Engineer: A tryptophan sits in a loop of our target, the DUF285 domain-containing protein from Collinsella, and a 78-residue minibinder is modelled against it.

The target sequence is: MFNCRRVTDVYTGFESEKDVNLNWDKRGEWLAHEPNIPWWSVRTAVRTVKVADSGIAPTSIDYWFYRMENLSSIDVQKLDTSRCSDFFLTFGDCSSLTSIDASNWSTQSLIRLNGTFLGCKRMKSPYLGGWETSNVLSFHCLFHNCRAMSDGAMQAAVDQLEITEKATDFGLMFECCDKLNLDCSNWNVRADAYHFGFNSKAPE

The starting binder is: MTAREEHEEIMAFLDEVKKEQGDKLKLVDEFTNEKGEEVFIFALDLGNNVRAVFVEIPDDTGTEDSFAELSMYLVKDN

Predicted structure:
Amino acid sequence: MFNCRRVTDVYTGFESEKDVNLNWDKRGEWLAHEPNIPWWSVRTAVRTVKVADSGIAPTSIDYWFYRMENLSSIDVQKLDTSRCSDFFLTFGDCSSLTSIDASNWSTQSLIRLNGTFLGCKRMKSPYLGGWETSNVLSFHCLFHNCRAMSDGAMQAAVDQLEITEKATDFGLMFECCDKLNLDCSNWNVRADAYHFGFNSKAPE
Amino acid sequence: MTAREEHEEIMAFLDEVKKEQGDKLKLVDEFTNEKGEEVFIFALDLGNNVRAVFVEIPDDTGTEDSFAELSMYLVKDN
Repeated sequence: MFNCRRVTDVYTGFESEKDVNLNWDKRGEWLAHEPNIPWWSVRTAVRTVKVADSGIAPTSIDYWFYRMENLSSIDVQKLDTSRCSDFFLTFGDCSSLTSIDASNWSTQSLIRLNGTFLGCKRMKSPYLGGWETSNVLSFHCLFHNCRAMSDGAMQAAVDQLEITEKATDFGLMFECCDKLNLDCSNWNVRADAYHFGFNSKAPE
Repeated sequence: MTAREEHEEIMAFLDEVKKEQGDKLKLVDEFTNEKGEEVFIFALDLGNNVRAVFVEIPDDTGTEDSFAELSMYLVKDN
């Protein structure tokens, strides 16, 4: 039984508009076309990803693995994320991936985690140890539809996060996960934080 | 999708990149490995001596239910 008592108590329904869930910042561009990443057209053929060398330090990894639906193995430990402010949909809809180890990533510049693991429906364990999230403003859809995560695995993942009053958006953070019984008692949530659909099941 | 259809999509991706990026994308190697599998290696230049390298191994079983597989590597040249 999943229950996050400190954040979701007042949720009363879904909004049916998808752009609230995925595209609040880039609505028109996201809805109208494909992400602007160089390997988009071969995304479904990619079975494995490896960052082979140190010193690869992109300014953005938004969408990098989005909809790599057949990706089954990823090794991103060497990626230098210190310049990234967002992990927007970075692993979105990696629906065959069973684990992701991002514990070596630098997150000191991170301010948004929108949909980072959205649709990782077979993911059992993300490893986020060492993530510094005290400056993160949005966790919108972070674990949306992560249906394979047990209570213990999800609790371990959220225990690696630091939730402060800087965070203003928790919308749909655990939506379409099976019932979660999470202890969020150490979260410092501001009263006016957005939390529509925080842990709601998919609408019928 | 069959391995032939998936390979054709990969080849179409490469052709589109060539139209947009000039000579940044290229086939860099083609060989048969120790298992008798054909291996195709493509590289896409991302700047700053960083490349995305794709290793394609078409399915060697010859069935229509087989799929070409891509292994993607991010590499940094010195």

How do they meet?

Analyst: The binder's sheet covers that tryptophan, W39, while its fourth strand pairs with the target backbone around T48 to A52. Its first helix lies against target P38, S41, V42 and A45. All structures and binding outcomes here are computed, not measured.

Engineer: What does L74->D do in the binder's fourth strand?

Analyst: L74 rests against target V51 and W64, with backbone hydrogen bonds to K50 and A52. Predicted affinity falls sharply, and no reliable pose emerges. A charge is probably costly in this nonpolar spot.

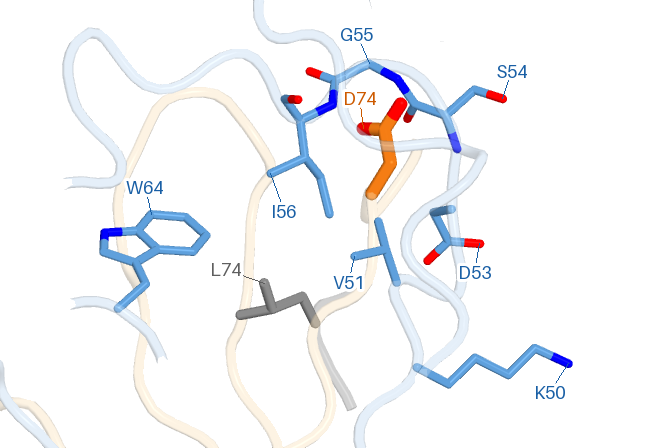
L74->D on the earlier pose, with the old side chain gray, the new orange, and target K50, V51, D53 to I56 and W64 blue. In every panel, a dashed line is a polar contact in that particular model; the description keeps to bonds found in a majority of the models.

Engineer: And V50->L, L70->F and M72->Q together?

Analyst: Binder V50, in the third strand, touches target I56. In the fourth, L70 meets target V42, A45 and V46, and M72 meets W39 and V49. This variant is expected to be a much weaker binder. The new side chains keep those neighbors, so the contacts don't explain it. Crowding or glutamine's polarity could contribute.

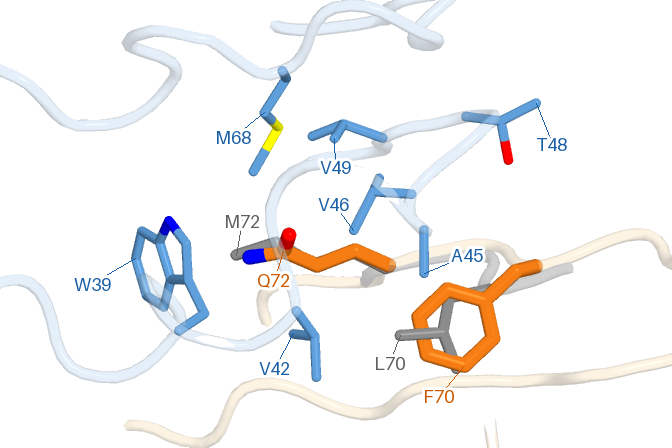
M72->Q and L70->F near target W39, V42, A45, V46 and V49.

Engineer: What about F67->S, L74->A and K76->E, all in the fourth strand?

Analyst: F67 grazes target R47, L74 covers V51 and W64, and K76 lies against G55 and I56 while its backbone bonds to D53. Computed binding goes far down, leaving no dependable pose. Losing the leucine's bulk is a plausible cause, though it isn't isolated.

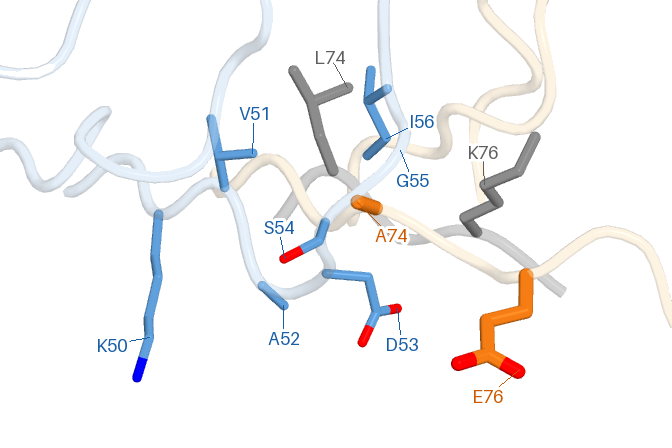
L74->A and K76->E on the earlier pose, beside target K50 to I56.

Engineer: How do E6->M, L46->Q and E69->M fare?

Analyst: The binder's helical E6 touches target A45, second-strand L46 covers P38 and W39, and fourth-strand E69 meets R47. The combination is computed to be unfavorable. The binder sits differently, with M6 and Q46 lacking stable contacts and M69 brushing target D53. Glutamine may suit the proline and tryptophan rings less well than leucine.

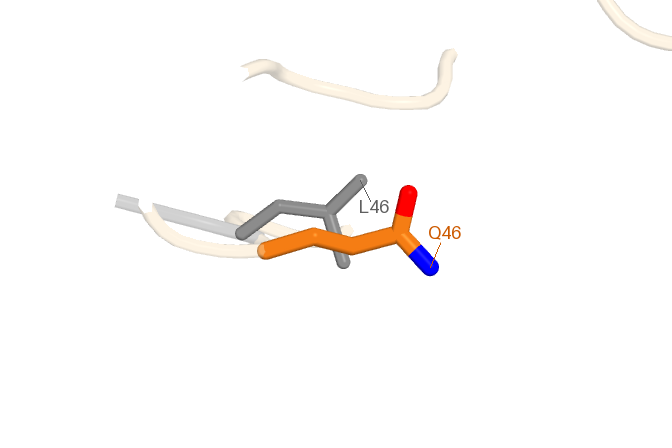
L46->Q, with the old binder laid onto the new pose.

Engineer: Suppose the replacements are E6->Y, L44->F and V75->N.

Analyst: E6 meets target A45, second-strand L44 touches P38, and fourth-strand V75 skims A52, D53 and I56. Predicted affinity falls. F44 reaches target W39 as well as P38, but Y6 and N75 hold nothing steadily. The pose shifts, parting binder F54 from W39 and L70 from V42. The added ring may displace useful packing.

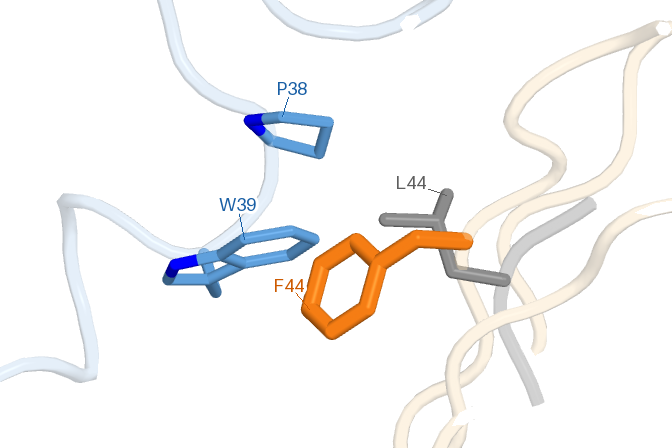
L44->F beside target P38 and W39.

Engineer: What happens with S66->E, E69->D and V75->L?

Analyst: S66, in a binder loop, has no regular partner, E69 touches target R47, and V75 is peripheral. Computed binding is essentially unchanged, so the starting design remains the baseline. D69 forms a salt bridge with R47, while the other positions gain nothing. Competition from water may limit that bridge's value.

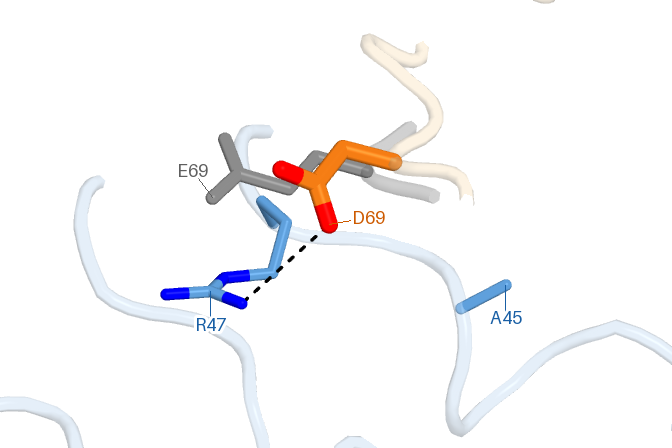
E69->D near target A45 and R47.

Engineer: And E6->L, I10->H and E69->K?

Analyst: In the binder helix, E6 touches target A45 and I10 touches V42, while E69 lies by R47. Predicted affinity stays about level, and the baseline stands. L6 and H10 disengage as the pose shifts, but binder V17, E20 and Q21 pick up target V42, S41 and P38, perhaps compensating. K69 still meets R47, suggesting that charge matters little there.

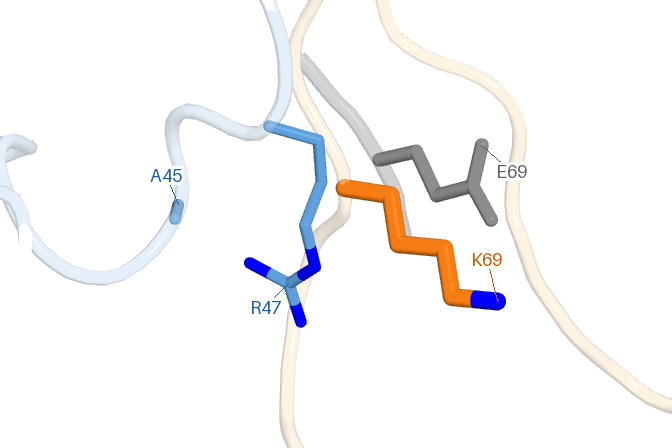
E69->K near target A45 and R47.

Engineer: What about F13->M alone?

Analyst: F13, in the binder's first helix, leans on target P38 and S41. Predicted affinity rises greatly, and this becomes the baseline. M13 meets target V42 and A45 in a shifted pose. Binder L14 and V17 also reach V42, and V17 touches S41, although binder A52 and L70 give up some contact. Flexible methionine probably lets the helix settle better than the rigid ring does.

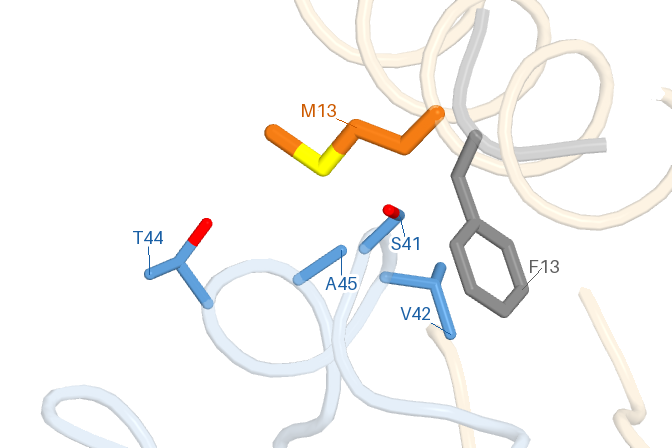
F13->M near target S41, V42, T44 and A45, with the old binder laid onto the new pose.

Engineer: From there, what do L14->K, F54->L and A68->K do?

Analyst: L14 touches target V42, third-strand F54 spans W39 and V42, and fourth-strand A68 grazes R47. The set is computed to be strongly unfavorable. K68's backbone bonds to R47, but K14 disengages, L54 only brushes target V46, and binder M13 and V17 slip off V42. Losing nonpolar cover there is a likely cause.

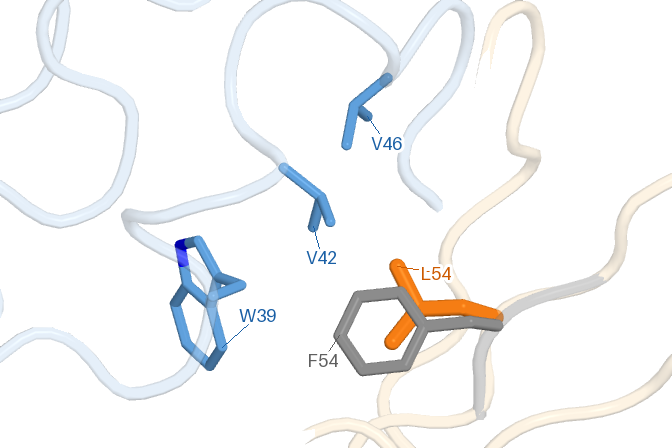
F54->L with target W39, V42 and V46.

Engineer: How about A52->E, M72->R and L74->Q?

Analyst: The binder's third-strand A52 skims target W39, M72 now contacts W39, V49 and M68, and L74 covers V51 and W64. Computed binding goes down steeply, with no credible pose. Charged and polar groups probably shed water here without finding good partners.

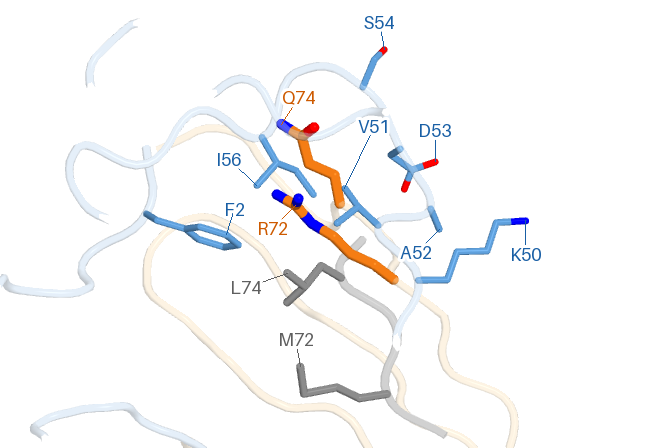
M72->R and L74->Q on the earlier pose, near target F2, K50 to S54 and I56.

Engineer: What comes of E20->Q, D29->K and P58->F?

Analyst: The binder's helical E20 hydrogen-bonds to target S41, while first-strand D29 and third-strand P58 have no lasting target contact. This variant is expected to be a stronger binder and becomes the baseline. Q20 keeps the bond, binder E16 gains contact with S41, and L70 loses target V46. K29 and F58 stay off the interface. These contacts don't clearly explain the gain, and no single replacement can take the credit.

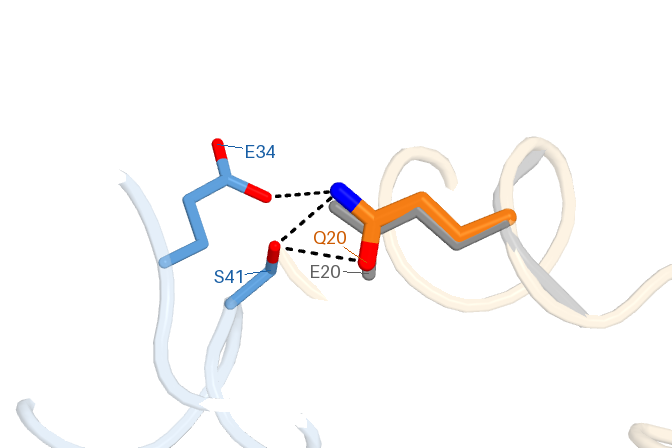
E20->Q with target E34 and S41.

Engineer: And L46->I, F54->A and K76->E?

Analyst: L46 covers target P38 and W39, F54 covers W39 and V42, and K76 engages D53, G55 and I56. Predicted affinity falls a long way. The binder shifts, I46 ends up against target W64, and A54 and E76 lack stable partners. Reduced packing around W39 may be responsible, though the charge reversal could contribute.

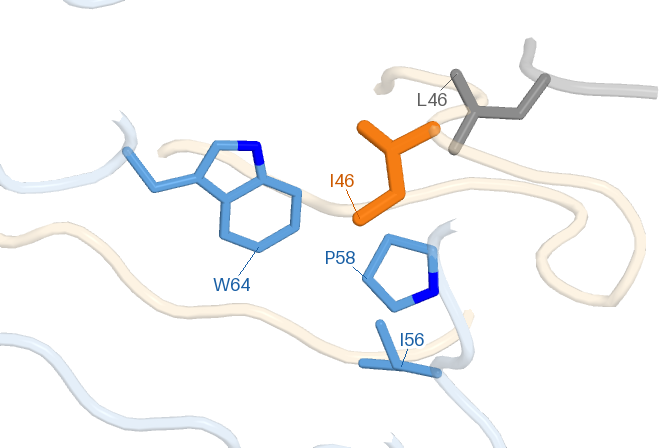
L46->I near target I56, P58 and W64, with the old binder laid onto the new pose.

Engineer: What does L74->N do by itself?

Analyst: L74 still contacts target V51 and W64 and pairs with the K50 and A52 backbone. The replacement is computed to be highly unfavorable. N74 turns to target D53, S54 and I56, that pairing disappears, and binder V17 and Q20 lose their hold. Since even a neutral polar residue of similar size fares badly, leucine's hydrophobicity probably keeps the strand aligned.

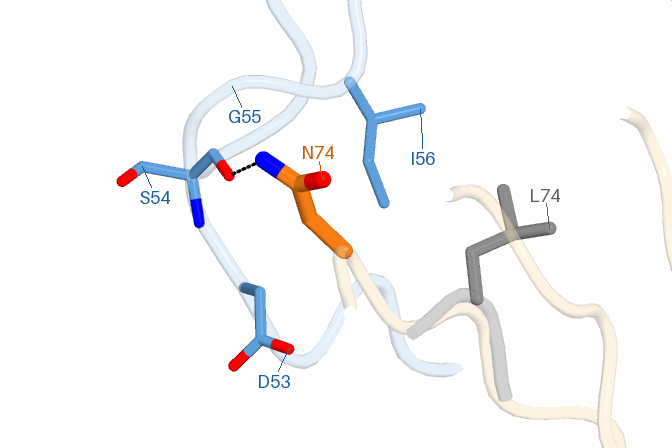
L74->N beside target D53 to I56, with the old binder laid onto the new pose.

Engineer: And S71->N, in the same strand?

Analyst: S71 hydrogen-bonds to target T48. Computed binding holds roughly steady, so the baseline keeps serine. N71 bonds to both the side chain and backbone of T48, and binder E69 touches target R47. The added bonding may merely replace bonds to water.

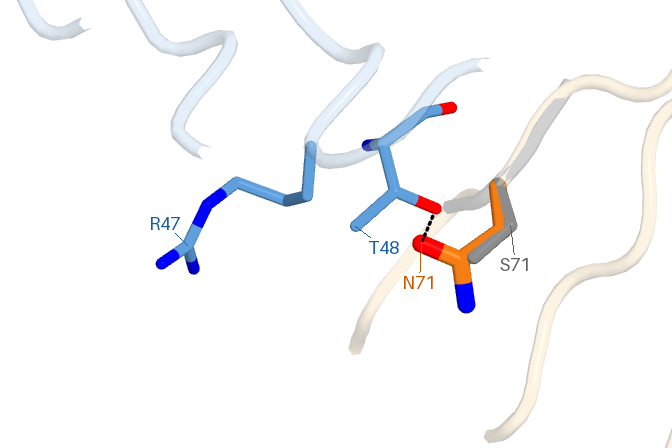
S71->N beside target R47 and T48.

Engineer: What about K29->D, F58->Y and T63->G?

Analyst: None of these binder residues, including T63 in a loop, consistently touches the target. Predicted affinity is about the same, and the baseline stays. The new residues also remain off the interface, which may explain the tolerance.

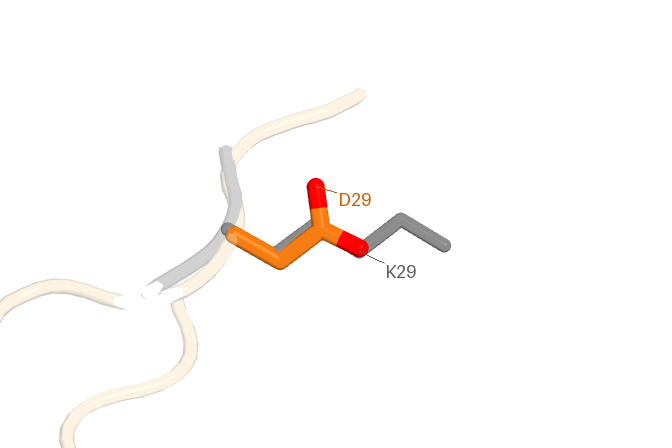
K29->D, with no target residue near enough to draw.

Engineer: Which design comes out best overall?

Analyst: The one carrying F13->M, E20->Q, D29->K and P58->F, which is expected to be a much stronger binder than the start.

Its sequence is: MTAREEHEEIMAMLDEVKKQQGDKLKLVKEFTNEKGEEVFIFALDLGNNVRAVFVEIFDDTGTEDSFAELSMYLVKDN

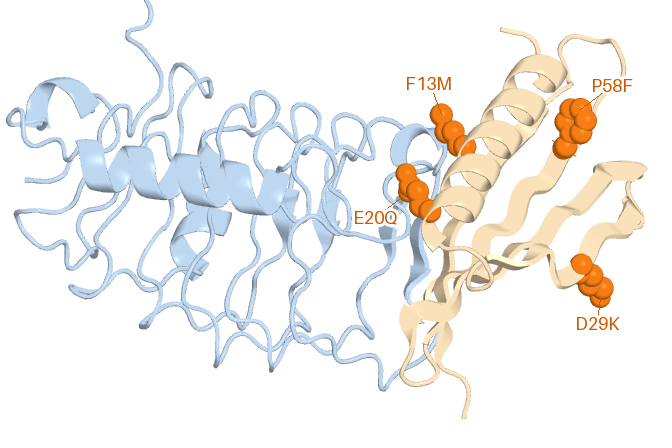
The whole final complex, with the target pale blue, the binder pale orange and side chains changed from the start as orange spheres.

Engineer: So what does this target want from a binder?

Analyst: The predictions favor a strand whose backbone pairs with target R47, T48, K50 and A52 through binder positions 70, 72 and 74. Leucine at 74, against target V51 and W64, has the clearest support. Methionine at 72, leucine at 46 and phenylalanine at 54 give target W39 nonpolar cover, though their evidence comes from combined replacements.

In the binder helix, the predictions prefer methionine to phenylalanine at 13, with nonpolar L14 and V17 joining it around target V42 and a polar residue at 20 bonding to S41. Extra polar bonds from binder positions 69 and 71 bring no evident computed gain. The predictions argue against polar or charged side chains at 74 and, less certainly, against polar ones at 14, 46 and 72 or smaller ones at 54.